The target is an H-NS histone family protein from Spiribacter: MDLSNYTIEQLDQIKKDIDKEIVNRKKENAKRAQQELKKVAESYGFNLADLVGGAPVRARKKAAAQFQNPNDASQTWSGRGRKPAWVKAWESAGRSIEDLRIA

Starting antibody Fv, numbered sequentially along its heavy (H:) and light (L:) chains: VH: QVQLVQSGAEVKETGESLNISCKVSGNSSTNYDISWVRQMPGNGLEWMGRIFLATSMTNYRPSFQGHVTISADKSTSTAYLQWRSLKASDTAMYYCAREEEKEGPDGGLFVYIDIWGQGTMVTVSS VL: EIVMTQSPLTLPVTPGAPASISCRSSQSLLNDNGNNFLDWYLQKPGQSPQLLIYLASNRASGVPDRFSGSGSGTDFTLKISRVEAEDVGVYYCMQYKRNRDFGQGTRLEIK

In silico complex, binder last:
Amino acid sequence: MDLSNYTIEQLDQIKKDIDKEIVNRKKENAKRAQQELKKVAESYGFNLADLVGGAPVRARKKAAAQFQNPNDASQTWSGRGRKPAWVKAWESAGRSIEDLRIA
Amino acid sequence: QVQLVQSGAEVKETGESLNISCKVSGNSSTNYDISWVRQMPGNGLEWMGRIFLATSMTNYRPSFQGHVTISADKSTSTAYLQWRSLKASDTAMYYCAREEEKEGPDGGLFVYIDIWGQGTMVTVSS
Amino acid sequence: EIVMTQSPLTLPVTPGAPASISCRSSQSLLNDNGNNFLDWYLQKPGQSPQLLIYLASNRASGVPDRFSGSGSGTDFTLKISRVEAEDVGVYYCMQYKRNRDFGQGTRLEIK
């Protein structure tokens, strides 16, 4: 690309267009990377959000656990909000989460 | 091949204790449950409860809760069905059964429930 | 507990004829993913039960294609397109959405 054929105004516009394209490509790459990370986490039976830390929150009353992982007693779920990866793995094997309800 | 081998037939009197076993052979995983199923003479199948080997988490049919205890020994891959005090109505065939996880053609897991023990006949006389 | 009701309780069938067994549950066996948690078992005389159908409609490995399962929610059917002598025994439906509950059984007999 021969830049000597452009005016200063044209060069400024090209620079703006390049910056916009870089931002757009970064957004697309981040989206793709997030999808790939999600697939990897799910292949091990986890939800990506459960593996990466969340922002600190003020102390709040937690919802009571209603389901327990029969293969790892430390993993429970309230039944509300997003399904944990171990719940999704359980159901994808043709099993019912109601079978794991804490009595 | 995975097999469930149950302990031999029992002849008991009312009020006696009993422990029957179900041993898993040909398996190295602890990620399964074992159910106990009762079949009284001339009657259908009745699920009694189950235990998950990995955590010892148990579930009972309410009618059996407190009458029997389901337990397991992970080191020997053996599940147990126990009575503290037998009743004449405990005369039945007792089966153990378990789930089998199998990898499907697409690499996904299928749960495939078709592994049953040979049965243990328990006869309780008054 | 989920009550499982089978009909008929005794089913005499001429060899080669079709057979149909009904199973009804007191609660829906369907979950949010579209799965129906209903199995069918056959117990042949003197034997342990064996799985025929899982998730209402899928044949277990080694089960002949004359066996088929259908239904959803609370109403399920096992069909045998052409009954053979080896099909004699007691057929059970079983729910496994929450714990397990068997139907009373249907005794299939050759007349």

Every structure and effect on binding described here is computed from a model of the interface, not measured.

## Design 1

H:T55D with H:V111I appears to compromise predicted binding. In the starting design, H:Thr55 hydrogen-bonds to the backbone of target Pro70 and lies against Pro70–Ala73, while H:Val111 pairs backbones with target Ala93 and touches Arg95. The variant has no reliable pose, so neither edit can be singled out, and the start remains the working design.

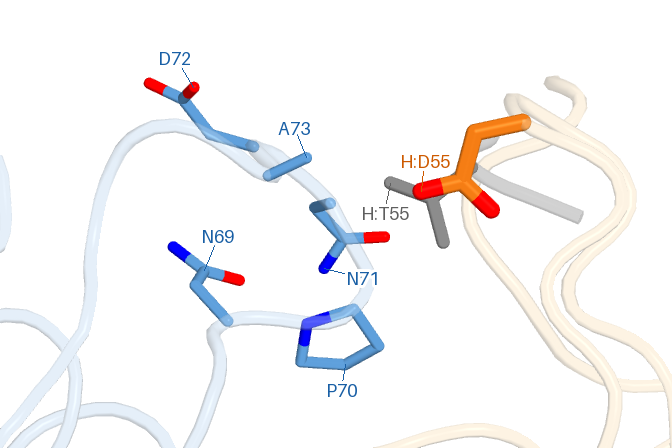
H:T55D overlaid on the earlier pose near target Asn69–Ala73, with the old side chain gray, the new one orange and target residues blue. Each close-up shows one of several predicted models, with close polar atoms joined by dashes; some don't hold up in repeat predictions, and the text doesn't count them.

## Design 2

Per the model, H:F52L with H:V111M probably lowers affinity, and both are discarded. H:Phe52 rests on target Pro70, Trp90 and Leu100. Leucine may cover this nonpolar patch less well, or methionine may crowd target Arg95, but the variant's placement is too uncertain to tell.

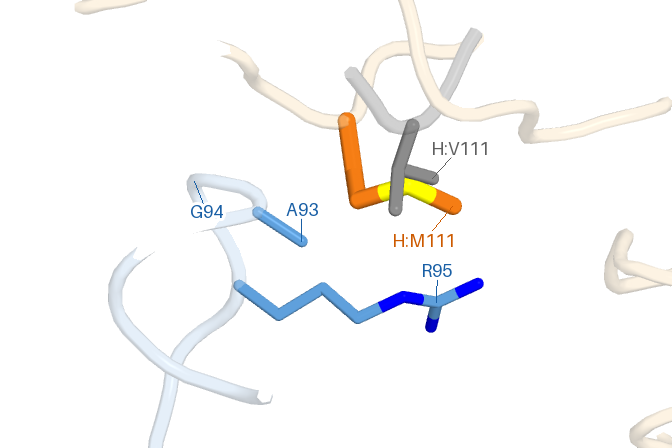
H:V111M beside target Ala93, Gly94 and Arg95.

## Design 3

It seems that H:M57R, H:L109T, H:F110L and L:K97R together favor predicted binding, and all are carried forward. H:Met57 only packs against target Pro70 and Leu100, whereas arginine hydrogen-bonds to the target backbone at Gln68, Asp99, Leu100 and Arg101. Its long, donor-rich side chain suits exposed carbonyls, although its contribution is not isolated.

H:Leu110 settles against target Ala93, which phenylalanine only grazes, and H:Thr109 stays peripheral. L:Arg97 keeps the backbone bond to target Ser96, loses that to Asp99 and meets Glu98. Elsewhere, H:Phe52 leaves target Leu100, and H:Glu99 no longer lies near the like charge of target Asp99.

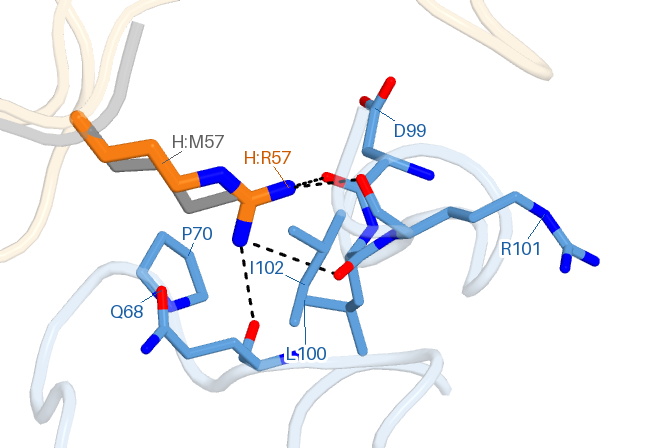
H:M57R among target Gln68, Pro70 and Asp99–Ile102.

## Design 4

Where H:T30I and H:L110V are made, predicted affinity falls sharply, and neither is kept. H:Thr30 only brushes target Asn71, while H:Leu110 contacts target Ala93. The shorter valine may not reach that far, but no dependable pose is available to check.

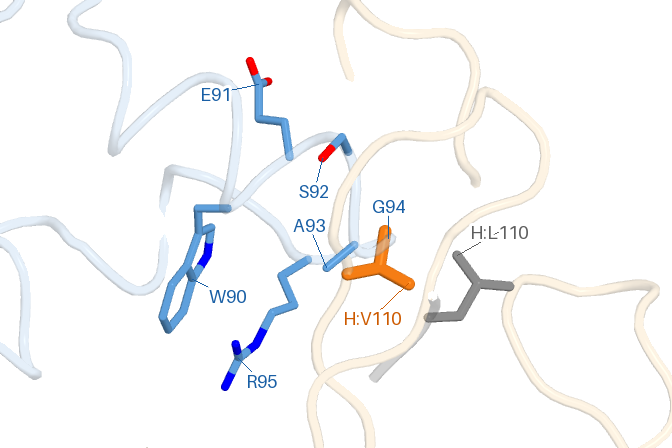
H:L110V overlaid on the earlier pose near target Trp90–Arg95.

## Design 5

L:F37W with L:R100M appears to compromise modelled binding severely and is dropped. L:Phe37 lies against target Arg95 and Ser96, and L:Arg100 forms a salt bridge with target Asp99. Methionine cannot supply that charge and tryptophan may be too bulky, though the variant's geometry is unresolved.

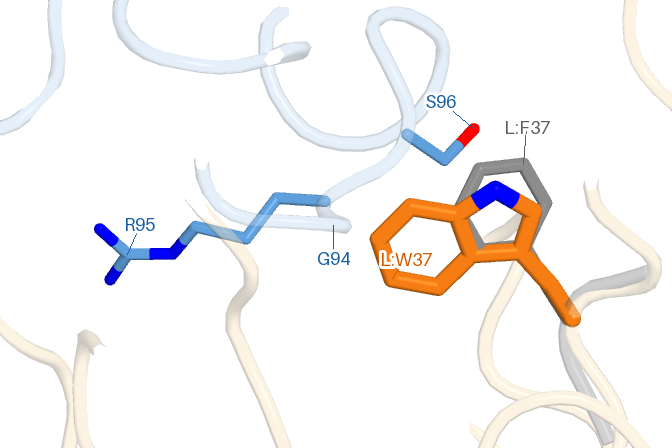
L:F37W overlaid on the earlier pose near target Gly94–Ser96.

## Design 6

Per the model, combining H:V111W, L:N31I, L:R97H and L:R98K probably lowers affinity greatly, so the working design stands. The original residues contact target Ala93 and Arg95 (H:Val111), Ser96 and Glu98 (L:Arg97), Glu98 and Arg101 (L:Arg98), and marginally Glu91 (L:Asn31). No reliable pose emerges. Isoleucine, methionine and tryptophan in place of H:Val111 all accompany losses, suggesting limited room, but none is tested alone.

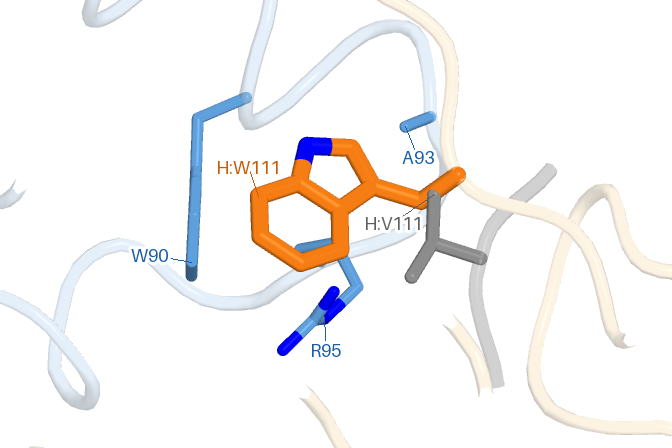
H:V111W beside target Trp90, Ala93 and Arg95.

## Design 7

It seems that L:N35F and L:Y96R, placed in the working design, favor predicted binding, and both are retained. L:Asn35 has no stable target contact, whereas phenylalanine rests on target Gly94. L:Arg96 replaces the glancing contacts of tyrosine with a hydrogen bond to the backbone of that same glycine. Glycine leaves its main chain accessible, which plausibly suits both a flat ring and a hydrogen-bond donor.

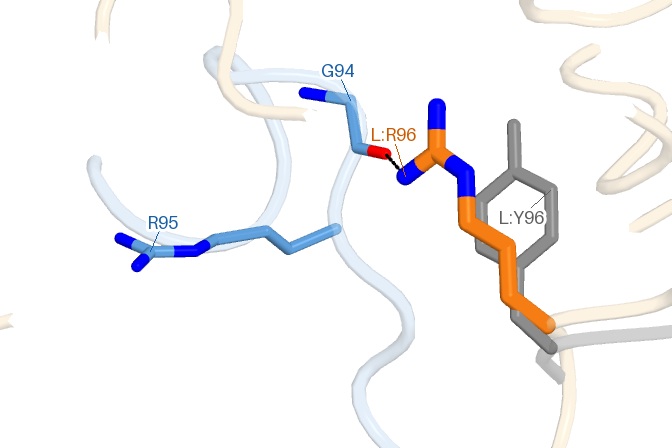
L:Y96R beside target Gly94 and Arg95.

## Design 8

Where H:F52V and L:F37K are made, computed affinity drops steeply, and both are rejected. The edits remove the rings that cover target Pro70 and Trp90 (H:Phe52) and target Arg95 and Ser96 (L:Phe37). Lost packing and repulsion between lysine and target Arg95 are possible causes, but the complex cannot be modelled with confidence.

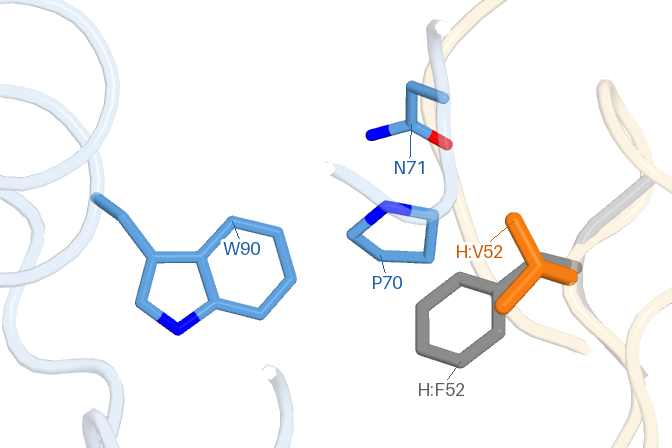
H:F52V overlaid on the earlier pose near target Pro70, Asn71 and Trp90.

## Design 9

H:T30G with L:N33F appears to weaken predicted binding greatly and is not kept. L:Asn33 hydrogen-bonds to target Glu91, whereas phenylalanine merely lies against Glu91 and Ser92, probably a poor exchange beside a carboxylate. H:Gly30 gives up a faint contact with target Asn71, and the bond from the L:Asn99 backbone to target Asp99 also disappears.

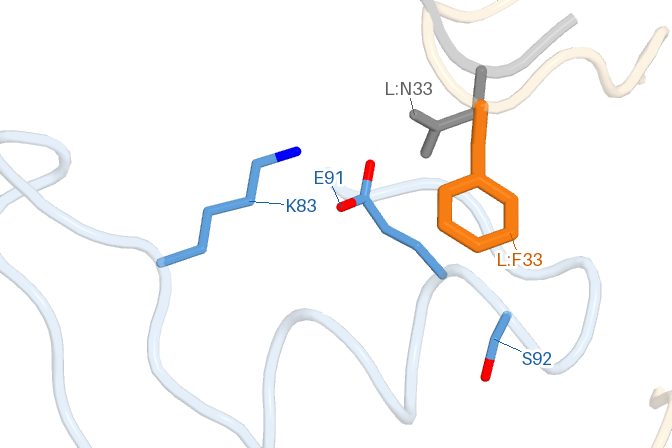
L:N33F beside target Lys83, Glu91 and Ser92.

## Design 10

Per the model, H:G104E, L:F35N, L:R97Y and L:N99G together probably lower affinity, and none is retained. Reverting to L:Asn35 removes the packing on target Gly94, L:Gly99 loses the backbone bond to target Asp99, and H:Leu110 parts from target Ala93. L:Tyr97 still bonds to target Ser96 and adds contact with Glu98, apparently too little to compensate. Neither H:Gly104 nor its replacement engages the target steadily.

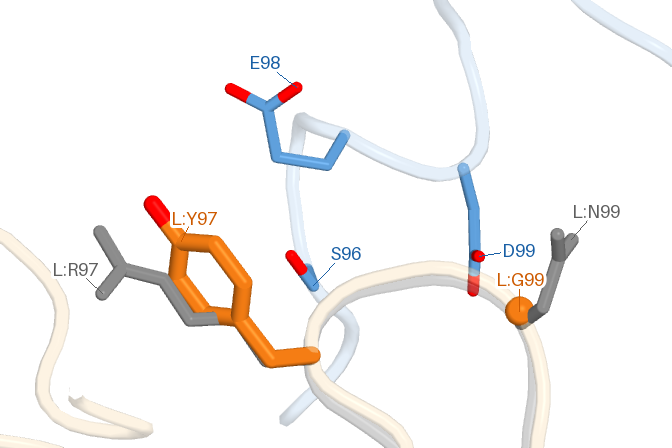
L:R97Y and L:N99G beside target Ser96, Glu98 and Asp99.

## Design 11

It seems that H:R57E and L:F35L are together highly unfavorable to predicted binding, and both are dropped. In the working design, H:Arg57 bonds to the target backbone at Gln68, Asp99 and Arg101, and L:Phe35 covers target Gly94. Glutamate cannot donate those bonds and leucine lacks a flat face, although without a trustworthy pose either explanation is an inference.

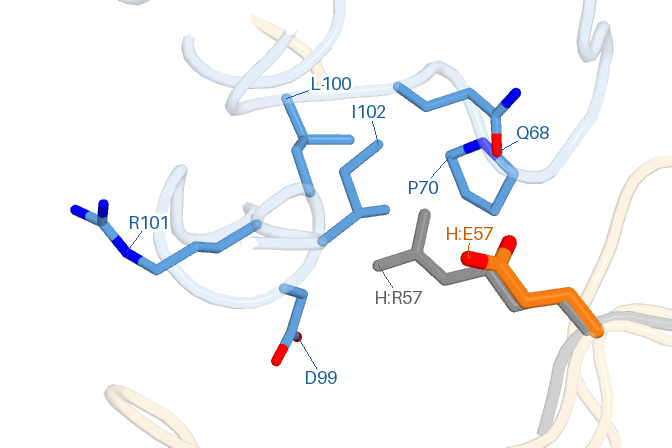
H:R57E overlaid on the earlier pose near target Gln68, Pro70 and Asp99–Ile102.

## Design 12

Where H:R57F and L:L55V are made, modelled affinity falls far below that of the working design, which stands. H:Phe57 touches target Gln68, Leu100 and Ile102 but makes none of arginine's hydrogen bonds, and L:Val55 loses a marginal contact with target Gly94.

H:Arg50 gains a bond to the backbone of target Asp99, and H:Phe52 regains target Leu100. However, H:Ala54 leaves target Asn71 and L:Asn99 loses its bond to target Asp99. Packing seems a poor substitute for the polar network of H:Arg57.

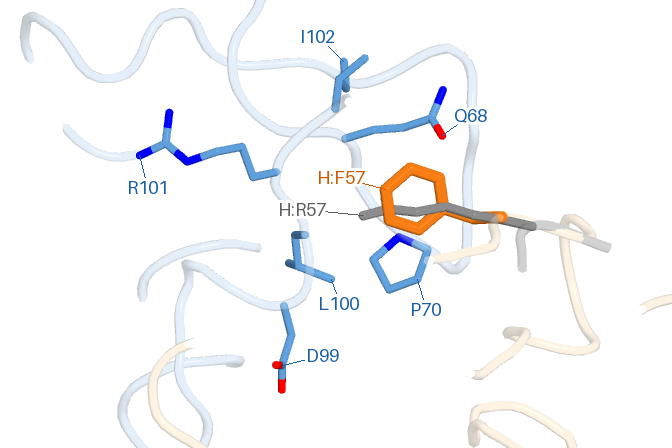
H:R57F among target Gln68, Pro70 and Asp99–Ile102.

## Design 13

The set H:Y32P, L:R96S, L:R98S and L:N99S appears to compromise computed binding severely and is discarded. Serine is probably too short to reach target Gly94 as L:Arg96 does, or target Glu98 as L:Arg98 does. L:Asn99 bonds to target Asp99 through its backbone, and H:Tyr32 scarcely meets target Asn71, though proline could distort that binder loop. The variant cannot be placed reliably.

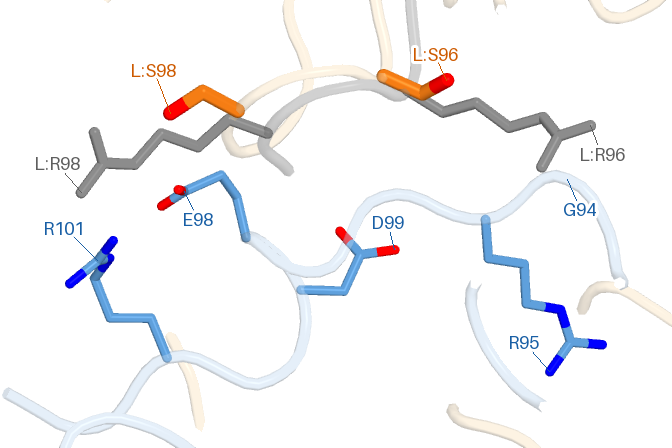
L:R96S and L:R98S beside target Gly94, Arg95, Glu98, Asp99 and Arg101.

## Design 14

Per the model, H:L110F with L:R98S probably lowers affinity greatly, and neither is kept. H:Leu110 contacts target Ala93, and L:Arg98 lies along target Glu98 near the like charge of Arg101. Any relief of that repulsion seems insufficient. Because the starting design accommodates H:Phe110, serine is a reasonable suspect, but the paired edits and uncertain pose leave this open.

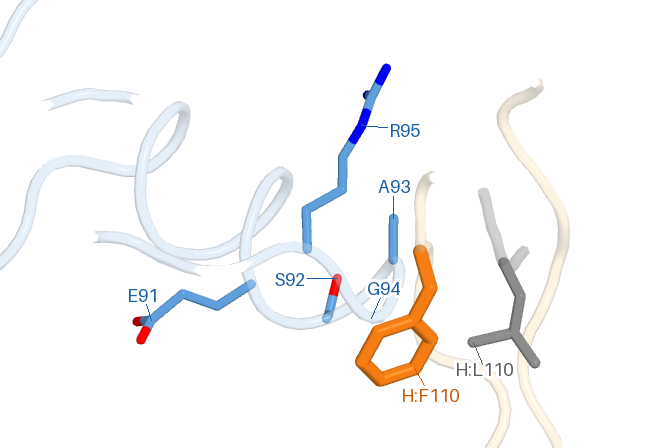
H:L110F overlaid on the earlier pose near target Glu91–Arg95.

## Design 15

It seems that H:F52Y, H:R57D, H:E99W and L:F35N are jointly very unfavorable to predicted binding, and all are rejected. They remove the H:Glu99 salt bridge to target Arg95, the donors of H:Arg57 and the ring over target Gly94, while adding a hydroxyl to the ring that meets target Pro70 and Trp90. No credible pose remains to apportion the loss.

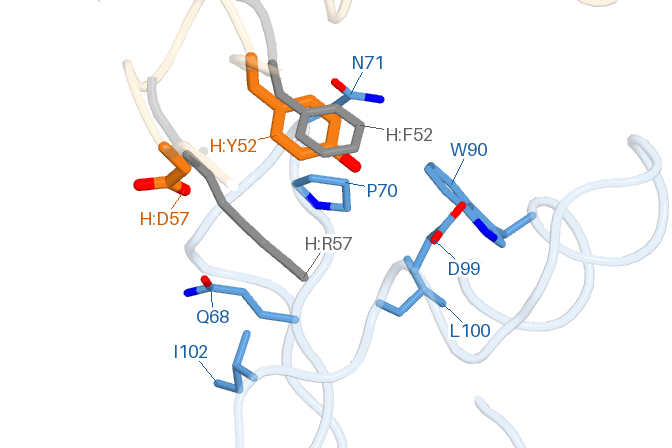
H:R57D and H:F52Y overlaid on the earlier pose near target Gln68, Pro70, Trp90, Asp99 and Leu100.

## Design 16

Where H:D33E and H:Y112A are made, predicted affinity climbs, and both are adopted. Neither original residue contacts the target steadily, nor does H:Ala112, and H:Glu33 brings a like charge near target Asp99. H:Thr55 gains contact with target Ala73, while L:Asn99 loses its bond to target Asp99. These contacts do not explain the improvement.

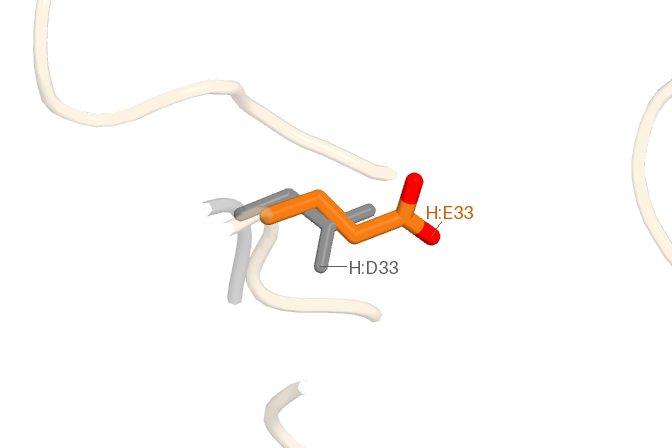
H:D33E, with no target residue near enough to be drawn.

## Overall best design

Design 16 is the best overall, with far better predicted binding than the start and a moderately confident interface. It carries H:D33E, H:M57R, H:L109T, H:F110L, H:Y112A, L:N35F, L:Y96R and L:K97R.

Final sequence: VH: QVQLVQSGAEVKETGESLNISCKVSGNSSTNYEISWVRQMPGNGLEWMGRIFLATSRTNYRPSFQGHVTISADKSTSTAYLQWRSLKASDTAMYYCAREEEKEGPDGGTLVAIDIWGQGTMVTVSS VL: EIVMTQSPLTLPVTPGAPASISCRSSQSLLNDNGFNFLDWYLQKPGQSPQLLIYLASNRASGVPDRFSGSGSGTDFTLKISRVEAEDVGVYYCMQRRRNRDFGQGTRLEIK

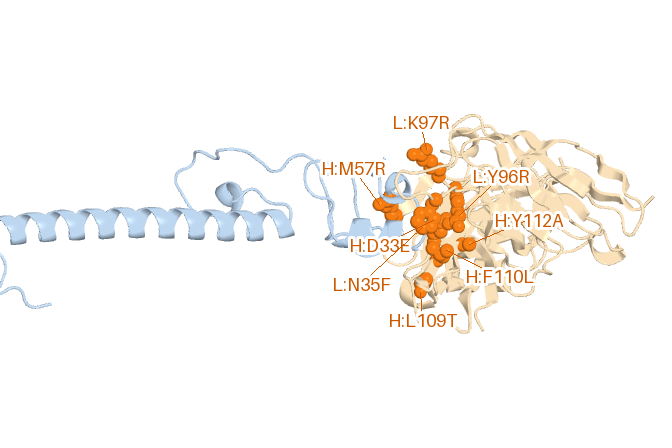
The final complex, with the target pale blue, the binder pale orange and side chains that differ from the start as orange spheres.

The predictions favor long hydrogen-bond donors facing exposed target backbone: H:Arg57 at Gln68 and Asp99–Arg101, and L:Arg96 at Gly94. They favor phenyl rings for packing, with H:Phe52 on target Pro70 and Trp90, L:Phe35 on target Gly94 and L:Phe37 along target Gly94–Ser96. Modest aliphatic side chains, H:Leu110 and H:Val111, suit target Ala93 and Arg95, while the small, polar H:Thr55 suits the target's Pro70 loop. Complementary charges complete the interface, with H:Arg50 and L:Arg100 at target Asp99, H:Glu99 at target Arg95, and L:Arg98 lying against target Glu98.

The predictions disfavor acidic or aromatic replacements for H:Arg57, loss of the phenyl rings, enlargement of H:Val111, shortening of the light-chain arginines, and a nonpolar partner for target Glu91. Because every edit is tested alongside others, these preferences remain inferences from combinations.